User: What is the target, and where does the binder sit?

Expert: The target is a desulfoferrodoxin ferrous iron-binding domain-containing protein from Alphaproteobacteria, possibly just one domain of it. The site is a largely nonpolar surface formed by loops and nearby helix and strand residues. All structures and effects on binding here are computed, and none has been tested by experiment.

User: The target sequence is: MSKQKFKKNRRTFIKRLLSLLLLKNLYPLHSYADEENTYLLKGPLAGAFYYTKDKSGRWEKLKESHITSYEINNEILEITTLHEMRGYDHYIIKHILLDKKFNLISEKVFDPSRDTAMSKHNITGFTEKLYVLSICNKHDTWLNIIKL

The starting design, a 66-residue minibinder, is: DEENENFLYFFIYDLDKKTYSDLYLKEGKPKGNFKIDKPGRYLVLIKVAKPKDYEKARDEFLKKVQ

Folding the sequences together gives this model.
């Protein structure tokens, strides 16, 4: 492809491999709420553009240190990524909590020299699903859904 | 009012074809020009943004990947 305008700027440095397995154009056929959760956790984007417990893709061997767990006490949601936090070389950058309409509820940006990858969020008044994003500086974005 | 609602954007750069695409989720339903139909190498940025801020976010991503 000798005429693509981007070839010169990218050919010398493209050694990272980001693989996407695209199975079918048929996947986004449903519009129901239950379909939304299945689409996000197990659909064609999961394991390719972001990662979930069900679809860990190329990061399968690292799943247990990148998926999130959670606990709710007194309307405080505690989110944990069980990942070492001993420096800026490899760490969890942040947790993001979103409501069902993707409005930002809260965000915790981690300092890996001081923080563990645990965050607490006030969820008073939320009664529906929440989205959790946990972002690693080397192993991409991990999504979980919390059903309240 | 859809313009004031947050979307979950995926800004995507195909490293093999050297092409840009994006898609977004609104209420968990995908919208956009990207079709997920083949394996490849991609750079992906995932960002929450309002539609009015889309062009700024896209241009910032493109500046970093190009």
């Amino acid at each position: 492809m000798s005429k693509q305008k981007f070839k010169k700027n990218r050919r010398t440095f493209i050694k990272r491999l980001l693989s996407l397995l695209l199975l079918k154009n048929l996947y986004p056929l449903h519009s129901y709420a239950d379909e939304e959760n299945t689409y996000l956790l197990k659909g064609p984007l999961a394991g390719a553009f972001y990662y979930t417990k069900d679809k860990s893709g190329r990061w399968e061997k690292l799943k247990e240190s990148h998926i999130t767990s959670y606990e709710i006490n007194n309307e405080i949601l505690e989110i944990t990524t069980l990942h070492e936090m001993r420096g800026y070389d490899h760490y969890i950058i942040k947790h993001i909590l979103l409501d069902k309409k993707f409005n930002l509820i809260s965000e915790k940006v981690f300092d890996p020299s001081r923080d563990t990858a645990m965050s607490k969020h006030n969820i008073t008044g939320f009664t529906e699903k929440l989205y959790v994003l946990s972002i690693c500086n080397k192993h991409d974005t991990w999504l979980n859904i919390i059903k309240l | 009012d859809e313009e004031n609602e947050n979307f979950l954007y995926f800004f995507i750069y195909d490293l093999d074809k050297k092409t840009y695409s994006d898609l977004y989720l609104k209420e968990g339903k995908p919208k956009g020009n990207f079709k997920i139909d083949k394996p490849g190498r991609y750079l992906v940025l995932i960002k929450v943004a309002k539609p009015k801020d889309y062009e700024k976010a896209r241009d910032e991503f493109l500046k970093k990947v190009q």

How do they meet?

Expert: Mostly through the binder's strands. Its Phe10, Ile12, Leu23, Phe34, Val44 and Ile46 cover a patch formed by the target's Leu45, Phe49 and Tyr50, while binder Asn6 hydrogen-bonds to target Asn103. This design is the initial baseline, the best so far, against which a variant is judged.

User: What does L25N do? Binder Leu25, in the second strand, only grazes target Tyr39, Leu40 and Phe102.

Expert: Predicted affinity decreases, and the variant has no reliable placement on the target. A polar amide probably suits these greasy neighbors poorly, and asparagine is also a weaker strand former.

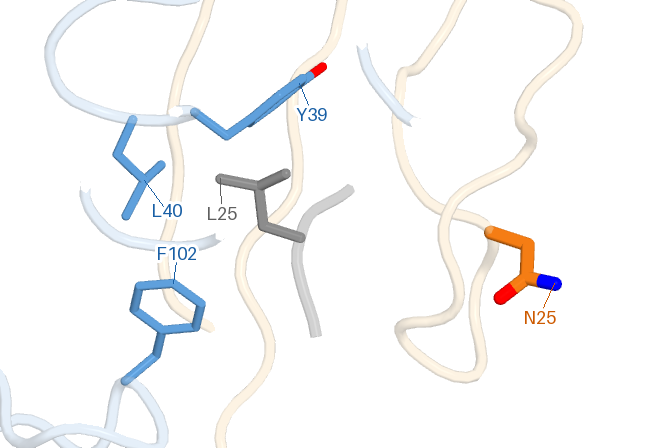
L25N laid onto the baseline pose near target Tyr39, Leu40 and Phe102, with the old side chain gray, the new one orange and target residues blue. Here and below, any dashes link polar atoms that lie close in one sampled model; the text counts only contacts that most of the models share.

User: And L8R, in the first strand, where leucine rests against target Phe102?

Expert: It is computed to be unfavorable, with no convincing docked position. Arginine likely brings a charge, costly to bury, to a spot suited to a compact nonpolar group.

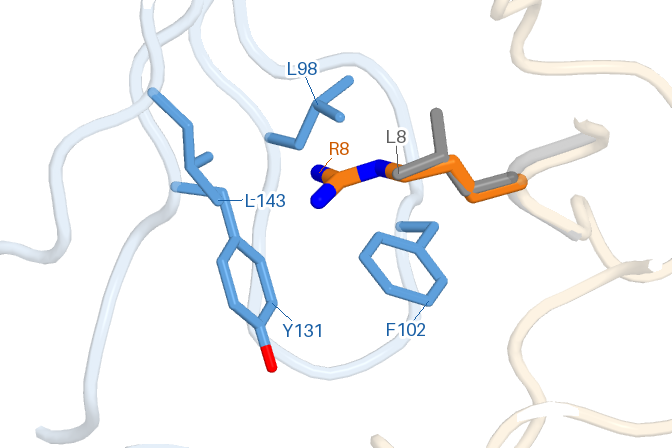
L8R laid onto the baseline pose, with target Leu98, Phe102, Tyr131 and Leu143.

User: E60K reverses a charge on the binder's helix, where Glu60 has no lasting contact with the target. Does it matter?

Expert: Predicted affinity stays about the same. The binder docks differently, but Lys60 finds no partner either, which may be why its charge matters little.

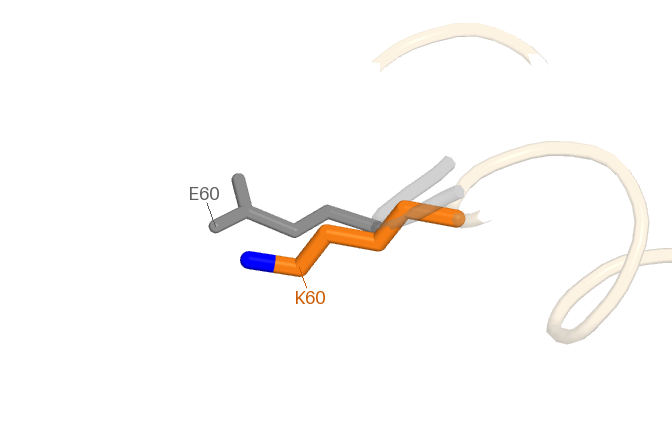
E60K, with no target residue near enough to draw.

User: How about K18H? Lys18, in the second strand, also lacks a consistent partner.

Expert: The variant comes out roughly level in the prediction. The pose changes, yet histidine engages the target no more steadily than lysine does.

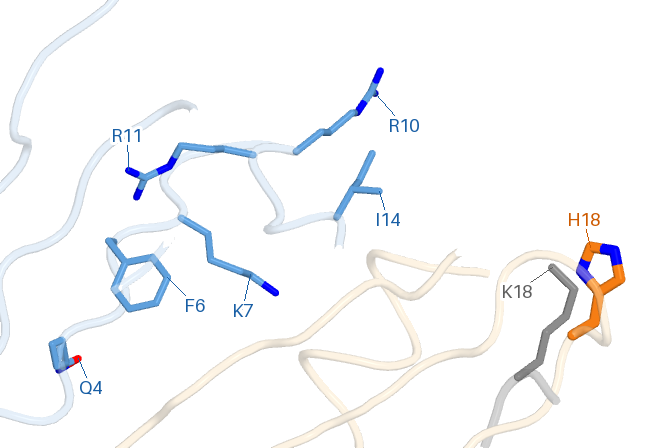
K18H, with target Gln4, Phe6, Lys7, Arg10, Arg11 and Ile14.

User: P30L replaces a third-strand proline that lies against target Tyr39. What follows?

Expert: The edit is computed to be about neutral, although the variant's placement is uncertain. That leaves little basis for saying how leucine would fit against the tyrosine.

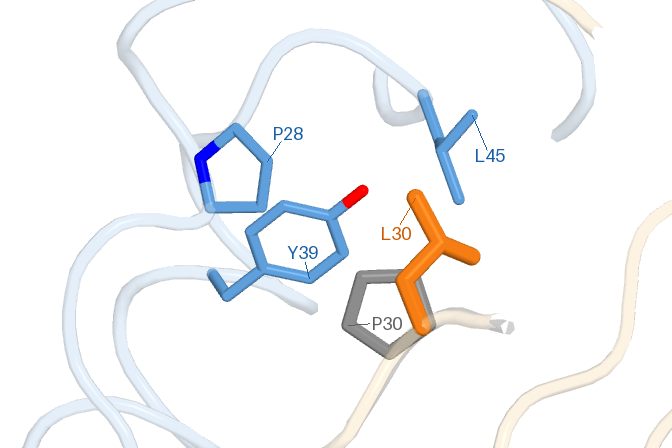
P30L laid onto the baseline pose, with target Pro28, Tyr39 and Leu45.

User: Binder Val44, in the fourth strand, touches target Phe49. What happens with V44I?

Expert: The modelled interface is about as good as before. Ile44 still meets Phe49, in a different pose. Both side chains are branched and nonpolar, so either plausibly suits the aromatic ring.

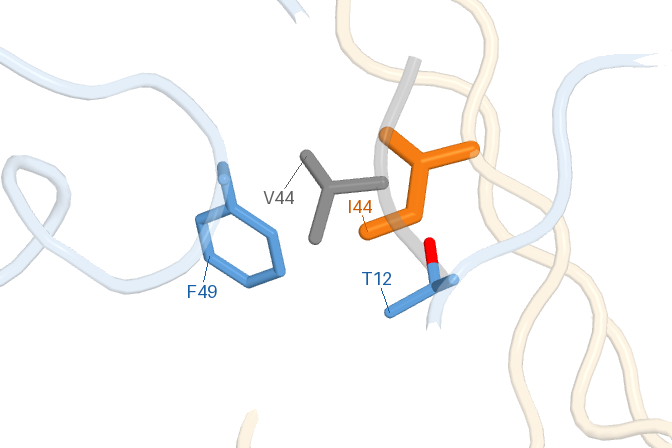
V44I, with target Thr12 and Phe49.

User: And the opposite swap, I46V, where isoleucine in that strand leans on target Tyr50?

Expert: There is no appreciable change in predicted affinity. The binder sits differently, with Val46 against target Thr141. A slightly smaller nonpolar side chain appears to be tolerated.

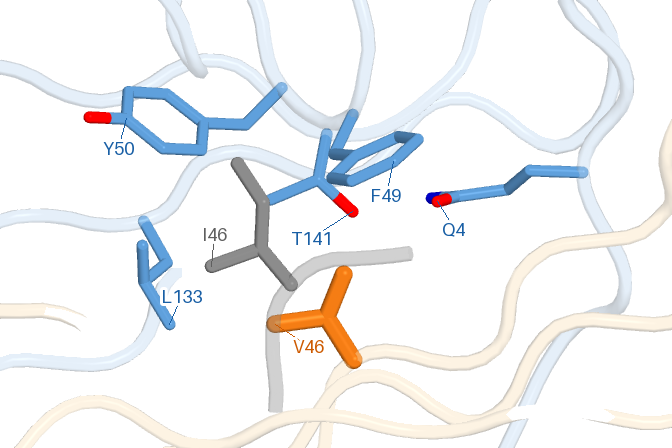
I46V, with target Gln4, Phe49, Tyr50, Leu133 and Thr141.

User: What about L43I? Leu43, also in the fourth strand, contacts target Leu18.

Expert: It finishes about even in the prediction, so the starting design remains the baseline. The pose shifts and Ile43 holds no regular contact, suggesting that the Leu18 contact contributes little.

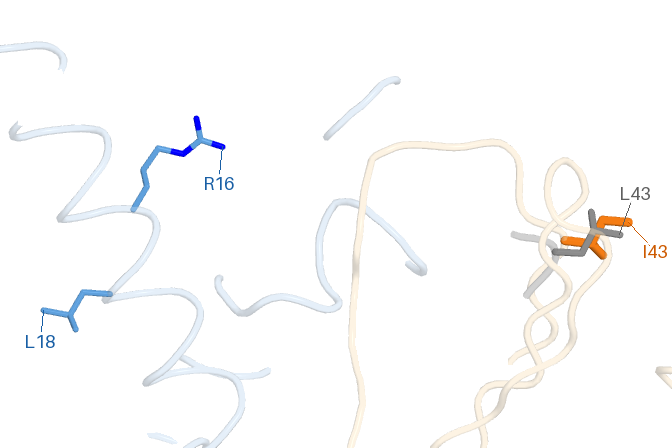
L43I, with target Arg16 and Leu18.

User: F7K puts lysine in the first strand, where phenylalanine just brushes target Phe102. How does it fare?

Expert: Predicted affinity increases greatly, and this variant becomes the baseline. The binder takes a different pose, with no steady contact from Lys7, so direct contacts do not explain the gain. Replacing an exposed aromatic ring with a positive charge may favor a better docking arrangement.

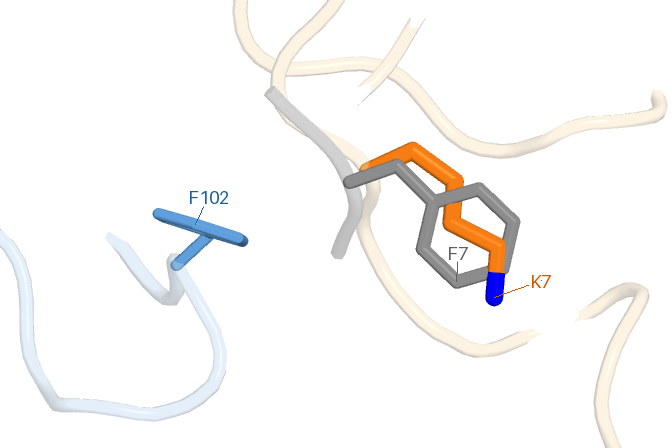
F7K, with target Phe102.

User: In this baseline, binder Tyr42 in the fourth strand lies against target Ala48 and Phe49. What does Y42E do?

Expert: The modelled interface deteriorates sharply. In an altered pose, Glu42 forms a salt bridge with target Lys94 but also sits near the like-charged target Glu107. The ion pair apparently cannot make up for losing the ring's nonpolar packing.

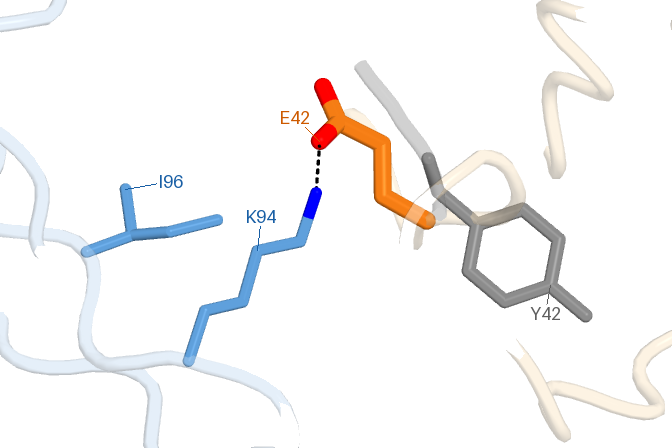
Y42E with the previous binder laid onto the new pose, showing target Lys94 and Ile96.

User: K47A shortens a fourth-strand lysine that has no persistent contact with the target. What is the result?

Expert: The variant comes out far behind in the prediction. The binder docks differently and Ala47 has no steady partner either, so the contacts give no explanation. The lost positive charge or alanine's weaker preference for strands could be responsible.

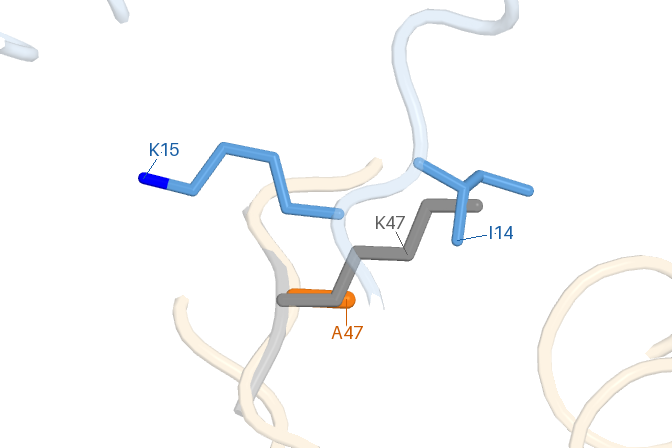
K47A with the previous binder laid onto the new pose, showing target Ile14 and Lys15.

User: And L43K? In the current pose, binder Leu43 has no regular partner on the target.

Expert: It is computed to be favorable and is carried forward, so the baseline now holds F7K and L43K. Lys43 makes no steady contact, so the benefit seems indirect. Strand side chains alternate sides, and with Tyr42 and Val44 facing the target, this one probably points away, where lysine may suit better than leucine or isoleucine.

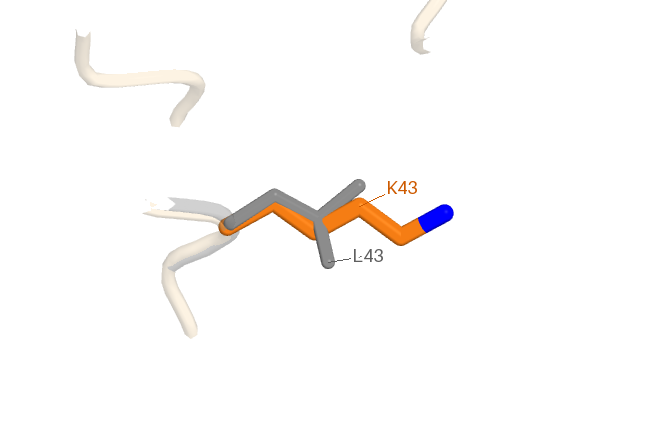
L43K, with no target residue close enough to show.

User: What does K7E do, given that binder Lys7 lightly touches target Phe102 in this baseline?

Expert: Predicted affinity decreases steeply. Glu7 has no stable contact and the pose shifts. Binder Phe10 gains packing on target Phe49, but binder Leu25 loses target Leu40 and binder Pro30 loses target Leu45. Since lysine outperforms both phenylalanine and glutamate, positive charge seems to matter here, beyond mere polarity.

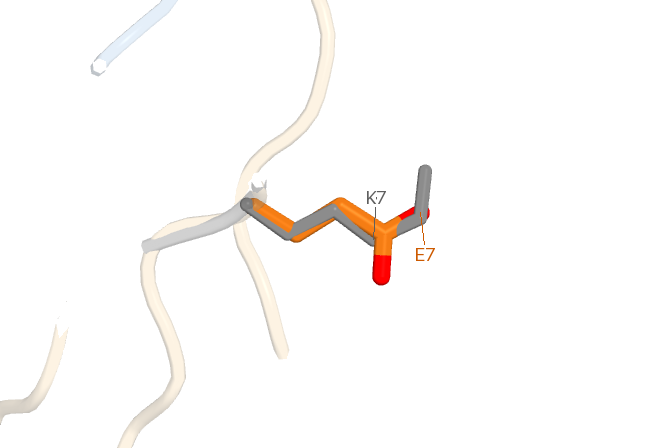
K7E with the previous binder laid onto the new pose, and no target residue within drawing range.

User: Binder Ile46 now rests on target Thr141. How does I46Q compare?

Expert: The modelled interface deteriorates. Gln46 keeps that packing and hydrogen-bonds to target Thr141 and the backbone of target Phe49, while binder Leu8 picks up target Leu98. Those bonds may not repay the cost of stripping water from the amide, a cost that isoleucine and valine avoid.

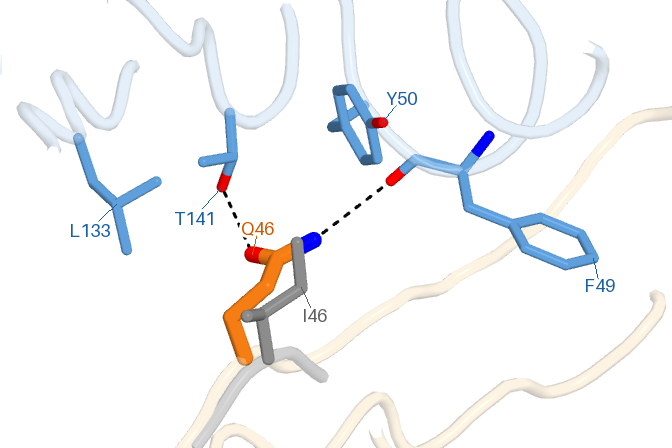
I46Q, with target Phe49, Tyr50, Leu133 and Thr141.

User: What about Y42L, at the binder tyrosine that covers target Ala48 and Phe49?

Expert: This variant comes out behind in the prediction. Leu42 keeps Phe49 but not Ala48. Binder Phe10 gains target Phe49, while binder Ile36 loses target Leu45. Taken with the glutamate result, this suggests that nonpolar character helps but a broad ring fits best.

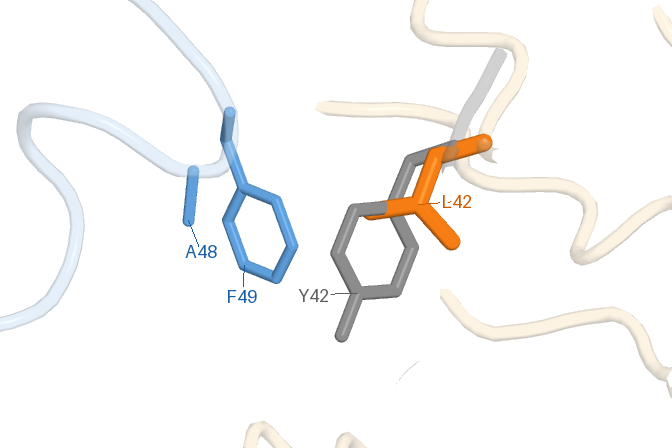
Y42L, with target Ala48 and Phe49.

User: How does K47A fare with L43K present? Binder Lys47 still has no fixed partner.

Expert: Again it is computed to be strongly unfavorable. Ala47 makes no steady contact, the pose shifts, and binder Pro30 loses target Leu45. The added Lys43 does not compensate, hinting that this position matters in itself, beyond the binder's total charge.

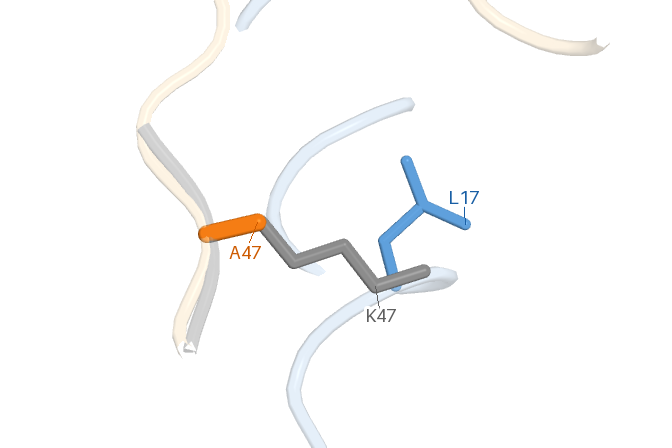
K47A with the previous binder laid onto the new pose, showing target Leu17.

User: I36V trims a binder loop residue that touches target Pro44, Leu45 and Phe49. What is the effect?

Expert: Predicted affinity is essentially unchanged, and the baseline stands. Val36 retains only Phe49, but binder Lys38 now hydrogen-bonds to the backbone of target Pro44 and Ala46 and lies against target Ala48. These gains may offset the lost packing.

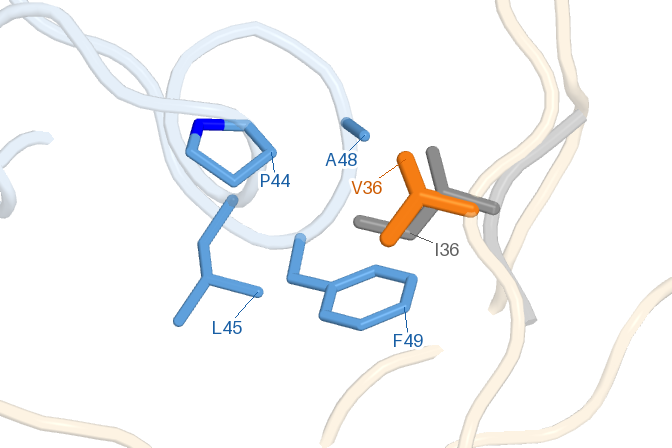
I36V, with target Pro44, Leu45, Ala48 and Phe49.

User: Which design is best overall?

Expert: The one carrying F7K and L43K. It comes out far ahead of the starting design in the prediction, and its interface is modelled with confidence. Its sequence is: DEENENKLYFFIYDLDKKTYSDLYLKEGKPKGNFKIDKPGRYKVLIKVAKPKDYEKARDEFLKKVQ

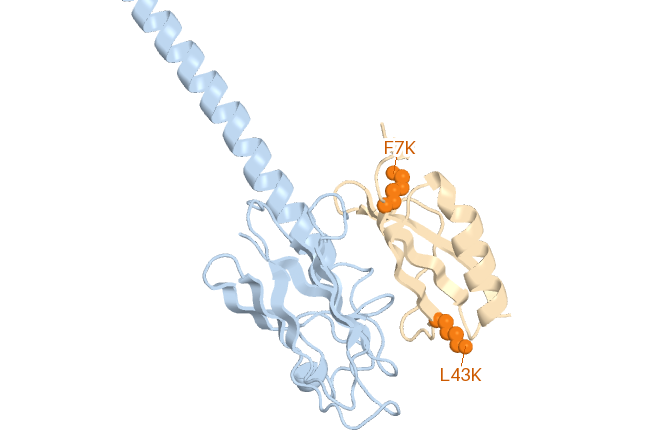
The final complex, with the target pale blue, the binder pale orange and the side chains changed from the start as orange spheres.

User: So what does this target want from a binder?

Expert: The predictions favor a broad nonpolar face centered on target Phe49, which meets binder Ile12, Leu23, Phe34, Ile36, Tyr42 and Val44. Around it, binder Phe10 covers target Tyr50, Pro30 meets target Tyr39 and Leu45, Leu8 and Leu25 meet target Phe102, Ile46 rests on target Thr141, and Val48 on target Leu98. At the rim, binder Asn6 hydrogen-bonds to target Asn103, and the backbone of binder Gly28 to target Glu36.

Among the side chains tried, the predictions prefer leucine at binder positions 8 and 25, tyrosine at 42, and isoleucine or valine at 36, 44 and 46. They also favor lysine at 7, 43 and 47, although none of these makes a firm contact. They disfavor polar or charged replacements at 8, 25, 42 and 46, even where a hydrogen bond or salt bridge forms, as well as leucine at 42, glutamate at 7 and alanine at 47.